# Side-chain replacements in a minibinder against a Pseudonocardia cupin

Target, a cupin type-2 domain-containing protein from Pseudonocardia: MRVVNLSAAEAFESPGHSGVAPRWVQGGPRTPVDRFTVVLSHYEPGGQAEPAAQPAETVYVILSGRLTFESEGDRVPAGPRDTVHFAKGEVRSVTNEGDGPADMLVIRATS

Starting binder, 78 residues: HPFTEEEEVLMRELILYFFNFGNPEAIKEHWRRERAKAGPEAARIISVFLENFDELFGRVLSGSSLREVLDLLRRRVR

Modelled complex:
Amino acid sequence: MRVVNLSAAEAFESPGHSGVAPRWVQGGPRTPVDRFTVVLSHYEPGGQAEPAAQPAETVYVILSGRLTFESEGDRVPAGPRDTVHFAKGEVRSVTNEGDGPADMLVIRATS
Amino acid sequence: HPFTEEEEVLMRELILYFFNFGNPEAIKEHWRRERAKAGPEAARIISVFLENFDELFGRVLSGSSLREVLDLLRRRVR
Repeated sequence: MRVVNLSAAEAFESPGHSGVAPRWVQGGPRTPVDRFTVVLSHYEPGGQAEPAAQPAETVYVILSGRLTFESEGDRVPAGPRDTVHFAKGEVRSVTNEGDGPADMLVIRATS
Repeated sequence: HPFTEEEEVLMRELILYFFNFGNPEAIKEHWRRERAKAGPEAARIISVFLENFDELFGRVLSGSSLREVLDLLRRRVR
């Protein structure tokens, strides 16, 4: 059993993102997992993940604030308690279009 | 010769970027910047990763697991 407090999660840099501060929750370099990773992503106002194909099946869980997800011409806002799913290879972007911060969990498969 | 703990952590982090970011050019640029700041041991491992990037990323795209791609990186570093 391994417990990670979100406030103590290890920060890392997000290539292809601006105004985004990610942290390894489970499955980071020092917390190995077998099947999936969990990342906490903090989005400043105007923070953005550029359009990119998802390298693995992905679920986003919105914890606070609001984030806009875009894929194939659809733009969908998501707020607290919403979840957003993408298959491996789906191209998406994420933007914090609001005036306050947003936090979400990012769950990705390791295969 | 076994890898040190810090070498294993670095190799795992290198491969984790493939499973967390979808832009290969942004991943390469990130690790080039980190290499420029790294000590010689870390810089050598990052260089091996970058030299083998297309092979490693191609395995991820073909459905290889994090463990399988990490094992491949270990073999290239040795």

The target site combined strand residues (Trp24, Thr37, Arg108) with loops carrying Phe12 to His17, Pro29, Arg30, Glu50 and Thr110. The binder faced it mainly with helix 1, the following loop and helix 2. All structures and binding effects here were computed, not measured.

## Glu13Ser + Leu16Ala

In binder helix 1, Glu13 touched target Pro29, while Leu16 lay against target Trp24, Gly28 and Pro29. Predicted binding was weaker than for the starting baseline. Ser13 still reached the proline, but Ala16 kept only the tryptophan, so lost nonpolar coverage may explain the drop.

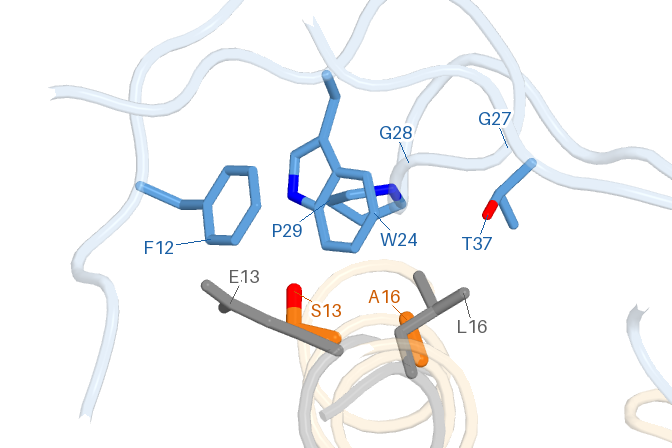
Leu16Ala and Glu13Ser near target Trp24 and Pro29, with old side chains gray, new ones orange and target residues blue. Here and below, any dashes link polar atoms that lie close in one sampled model; the text counts only contacts that most of the models share.

## Asn20Gln + Ala26Leu

Asn20 in helix 1 touched target Trp24 and made a backbone hydrogen bond to target Arg108; Ala26 in helix 2 met target Pro15. The modelled interface improved, and this mutant became the baseline. Gln20 added side-chain hydrogen bonds to target Thr37 and Arg108, while Leu26 stayed on the proline. Longer reach and extra nonpolar surface could each have contributed.

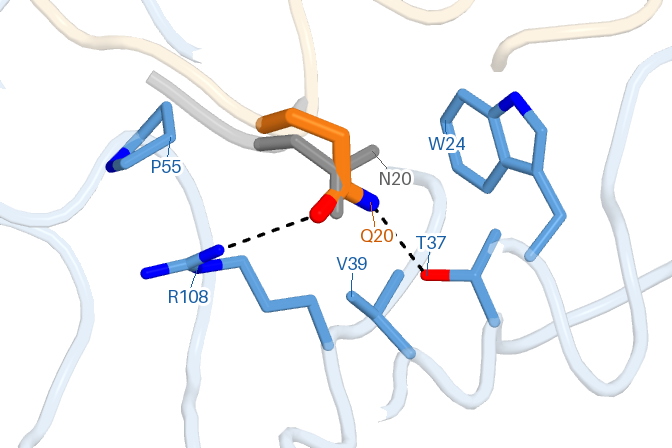
Asn20Gln beside target Trp24, Thr37 and Arg108.

## Glu6Arg + Glu13Met + Phe18Tyr + His30Trp

Binder Glu6 formed a salt bridge with target Arg30, Glu13 touched target Pro29, and Phe18 grazed target Pro55. Binder His30 hydrogen-bonded to target Glu13 and contacted target Pro15. The combination was predicted to be very harmful. No reliable binding arrangement emerged, so charge repulsion from Arg6 and crowding by Trp30 are only guesses.

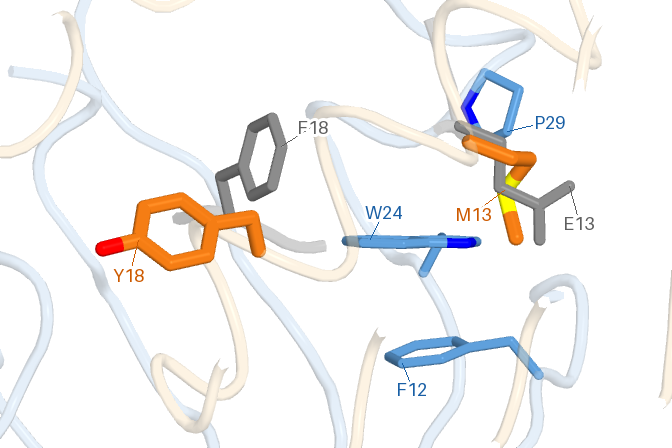
Glu13Met and Phe18Tyr with target Phe12, Trp24 and Pro29.

## His1Ser + Pro24Gly

Neither the binder's terminal His1 nor Pro24 in helix 2 had a persistent target contact. Predicted binding was stronger, and both replacements were kept. The new residues also stayed off the target, but binder Asn23 regained its starting hydrogen bond to target Glu50, and binder Val60 made a backbone hydrogen bond to target Lys88. Glycine may have loosened the neighboring loop, though the effect was indirect and not isolated.

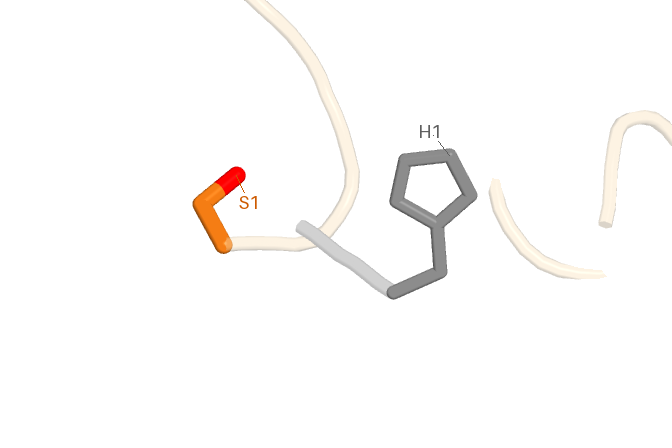
His1Ser, with the old binder laid onto the new pose and no target residue close enough to draw.

## Arg12Ile + Gln20Leu

Arg12 in helix 1 hydrogen-bonded to the backbone of target Pro29 and touched both it and Pro32. Gln20 bonded to target Thr37 and Arg108. This pair was expected to reduce affinity. Both positions lost their side-chain hydrogen bonds, and binder Leu26 left target Pro15. Leu20's new contact with target Phe12 apparently could not compensate.

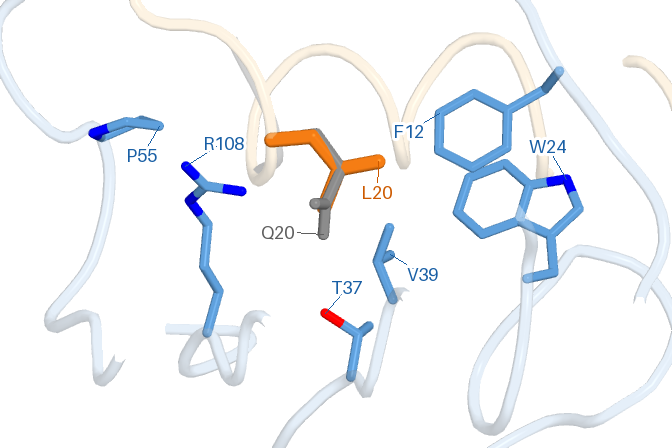
Gln20Leu among target Phe12, Trp24, Thr37 and Arg108.

## Arg12Gln + Phe19Tyr + Gln20His + Leu26Ala

Binder Arg12 held target Pro29 and Pro32, and Phe19 rested on target Thr110 and Ser111. Gln20 bridged target Thr37 and Arg108, and Leu26 covered target Pro15. The modelled interface deteriorated sharply. His20 preserved the hydrogen bonds, so those alone were insufficient. Gln12 lost the backbone bond and Pro32, Tyr19 lost Ser111, and Ala26 offered less surface; these losses may have added up.

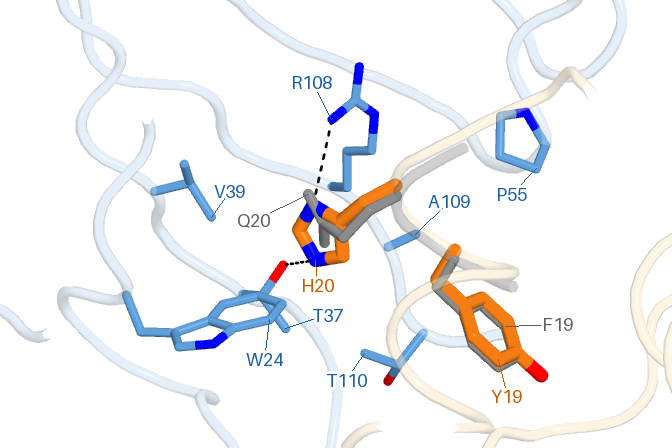
Gln20His and Phe19Tyr near target Thr37, Arg108 and Thr110.

## Val9Asp + Gly63Asn

Val9 in helix 1 leaned on target Arg30, and the binder's loop residue Gly63 skimmed target Lys88 and Ser111. Predicted binding weakened. Asn63 hydrogen-bonded to the lysine and Asp9 paired with the arginine, but binder Glu6 lost its own bridge there. One salt bridge seems merely to have displaced another, at the cost of valine's nonpolar contact.

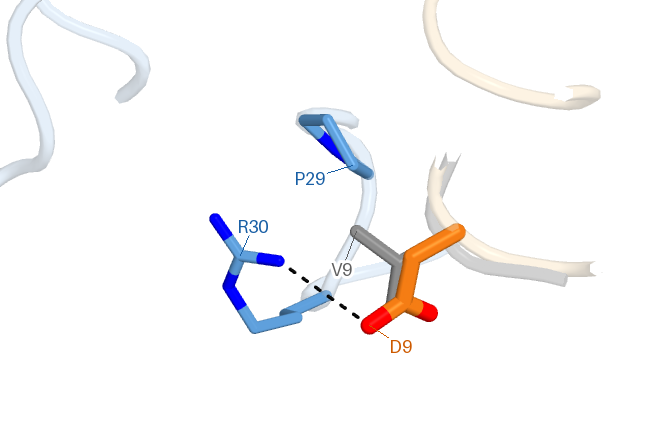
Val9Asp beside target Pro29 and Arg30.

## Glu13Asp + Gly63Leu

Binder Glu13 touched target Pro29, while Gly63 only brushed the target. These replacements were predicted to be harmful. Asp13 kept the proline contact and Leu63 settled against target Lys88, so the contacts do not explain the result. Aspartate's poor helix propensity or the loss of a flexible loop glycine might.

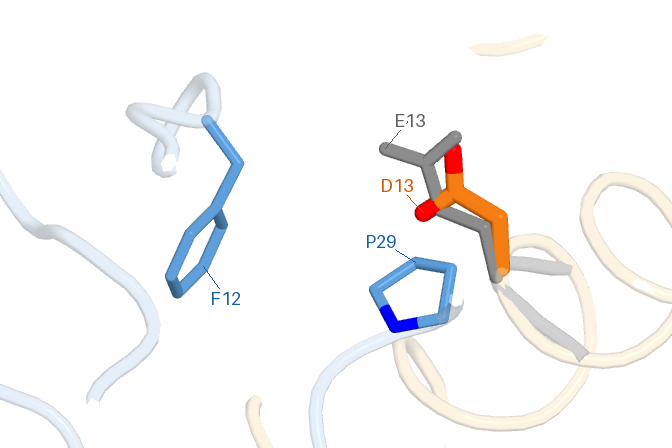
Glu13Asp near target Phe12 and Pro29.

## Val9Leu + Tyr17His + Gln20Met + Asn23Asp

Binder Val9 touched target Arg30. Tyr17 in helix 1 contacted target Phe12 and Pro15 and hydrogen-bonded to the backbone of target Glu13. Gln20 bonded to target Thr37 and Arg108, and Asn23 to target Glu50. Predicted binding was much weaker. Leu9 added target Pro29, but His17 kept only Pro15, Met20 made no hydrogen bonds, and binder Glu6 lost its salt bridge. Asp23 disengaged, plausibly repelled by the glutamate.

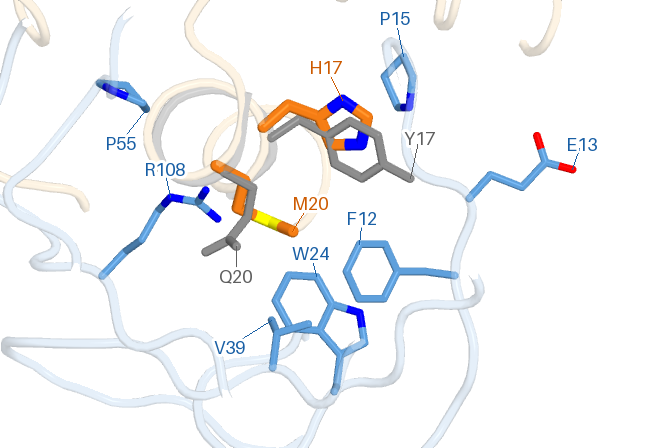
Gln20Met and Tyr17His with target Phe12, Pro15, Trp24 and Arg108.

## Tyr17Asp + Gln20Trp

Binder Tyr17 lay along the target's Phe12 to Pro15 loop, and Gln20 met target Trp24, Thr37 and Arg108. A large reduction in affinity was expected. Asp17 made no lasting contact, probably being too short and polar for that patch. Trp20 reached target Phe12, Ser14, Val39 and Val106 but gave up glutamine's hydrogen bonds. Binder Phe21, Asn23 and His30 also lost contacts, suggesting wider disruption.

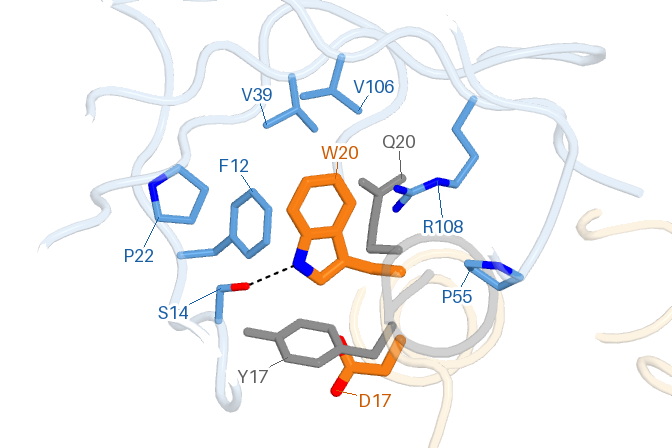
Gln20Trp and Tyr17Asp near target Phe12, Val39, Val106 and Arg108.

## Tyr17Leu + Leu61Ala

Binder Tyr17 combined ring contacts with a hydrogen bond to the target backbone, whereas Leu61 in helix 3 only grazed target Lys88. The modelled interface deteriorated. Ala61 grazed the same lysine, but Leu17 retained only target Phe12. Hydrophobicity alone probably could not replace tyrosine's reach and hydroxyl group.

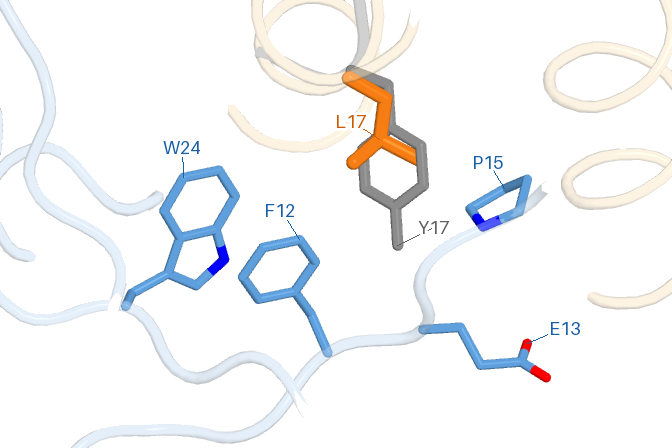
Tyr17Leu facing target Phe12, Glu13 and Pro15.

## Leu16Thr + Phe21Ile

Binder Leu16 spanned target Trp24, Gly28 and Pro29. Phe21, in the loop after helix 1, touched target Phe12, Ser14, Pro15 and His17. The mutant was predicted to bind more weakly. Thr16 kept only Trp24 and Ile21 only Pro15, while binder Asn23 and His30 lost their hydrogen bonds. The smaller, beta-branched side chains likely covered too little surface.

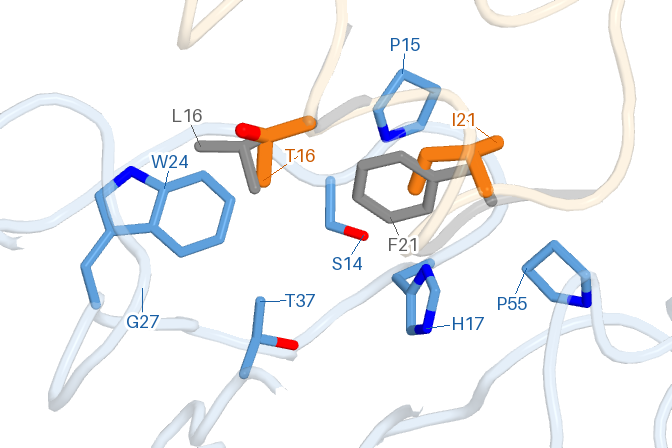
Phe21Ile and Leu16Thr near target Pro15, His17 and Trp24.

## Asn23Phe + Leu26Val

Binder Asn23 hydrogen-bonded to target Glu50, and Leu26 sat on target Pro15. The change was expected to reduce affinity. Val26 stayed on the proline, and Phe23 spread over target Gly16, Glu50, Pro51 and Ala52. Covering a carboxylate without a hydrogen-bond partner may have outweighed the added contact.

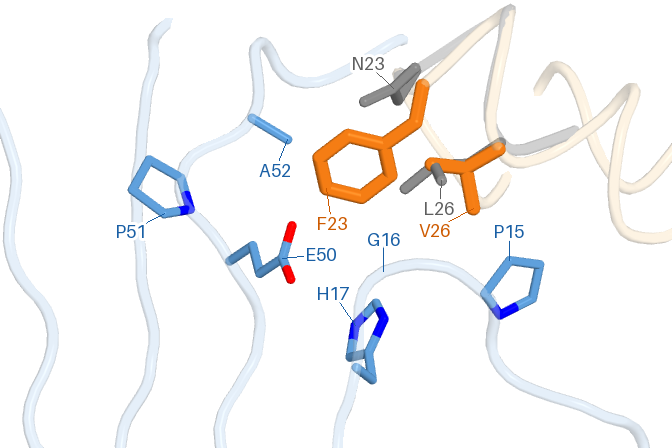
Asn23Phe and Leu26Val beside target Pro15, Glu50 and Ala52.

## Ser64Val + Leu66Thr

The binder's loop residue Ser64 brushed target Thr110 and Ser111. Leu66 in helix 4 rested against Thr110, with a hydrogen bond joining their backbones. Predicted binding fell steeply. Thr66 kept that bond and added another, but lost the nonpolar contact, and Val64 came away. Distant contacts from binder Arg12 and Asn23 also vanished, hinting that the binder had shifted.

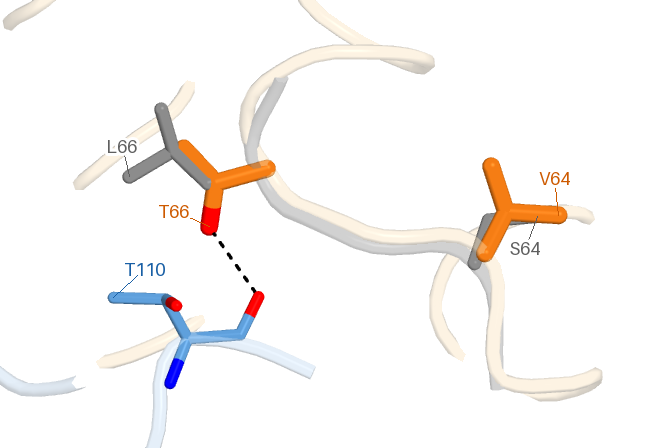
Leu66Thr and Ser64Val next to target Thr110.

## Phe18Met + Glu34Arg + Arg59Ala + Leu72Glu

Binder Phe18 grazed target Pro55, and Glu34 in helix 2 sat near the like-charged target Glu13. Arg59 in helix 3 and Leu72 in helix 4 had no regular target contact. The set was predicted to be helpful and became the baseline. Met18 still grazed Pro55, the other new residues stayed clear, and binder Leu61 now lay against that proline. Relief of charge repulsion is a plausible reason, though no replacement was tested alone.

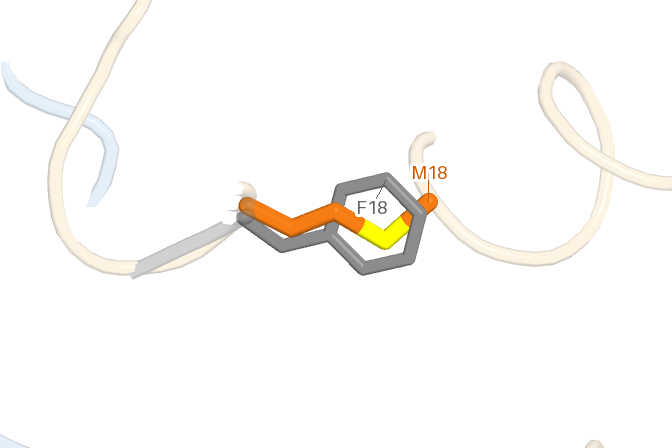
Phe18Met, with no target residue near enough to draw.

## Leu26Lys + Val60Tyr

Binder Leu26 covered target Pro15, and Val60 in helix 3 made a backbone hydrogen bond to target Lys88. The modelled interface deteriorated badly. Lys26 traded the proline for a salt bridge with target Glu50. Tyr60 bonded to and lay on target Pro55, while the Lys88 bond and binder Leu61's contact disappeared. The new interactions seemingly repaid less than they displaced.

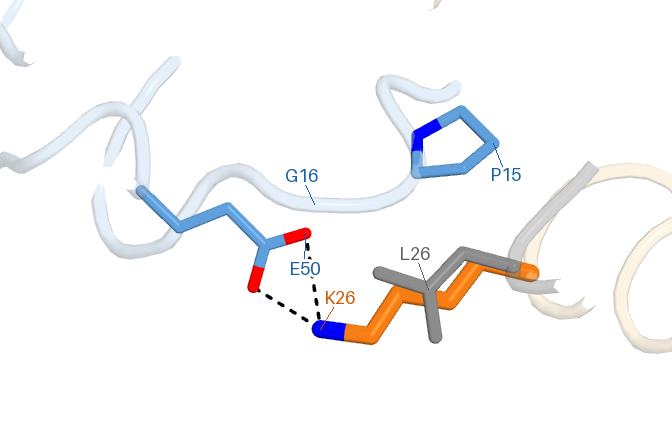
Leu26Lys near target Pro15, Gly16 and Glu50.

## The resulting design

The best design carried His1Ser + Phe18Met + Asn20Gln + Pro24Gly + Ala26Leu + Glu34Arg + Arg59Ala + Leu72Glu. Its interface was confidently modelled, and its predicted binding was much stronger than at the start.

Final sequence: SPFTEEEEVLMRELILYMFQFGNGELIKEHWRRRRAKAGPEAARIISVFLENFDELFGAVLSGSSLREVLDELRRRVR

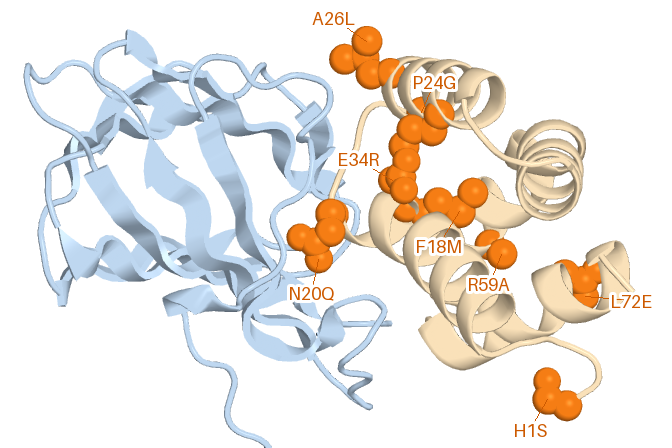
The final complex, with the target pale blue, the binder pale orange and side chains differing from the start as orange spheres.

## What this target wants

Replacements always came in groups, so these preferences are inferences. The predictions favor substantial nonpolar side chains on the binder: Leu16 across target Trp24 and Pro29, Tyr17 and Phe21 on the target's Phe12 to His17 loop, Leu26 on target Pro15, and Leu66 on target Thr110.

Around these, they favor polar groups with the reach to meet a partner: Gln20 for target Thr37 and Arg108, Arg12 for the backbone of target Pro29, Asn23 for target Glu50, His30 for target Glu13, and Glu6 for target Arg30.

They disfavor shrinking the nonpolar anchors, replacing those polar groups with hydrophobic ones, and placing acids near target Glu13 or Glu50. New salt bridges from binder positions 9 and 26 came at the expense of existing contacts, and both accompanied weaker predicted binding.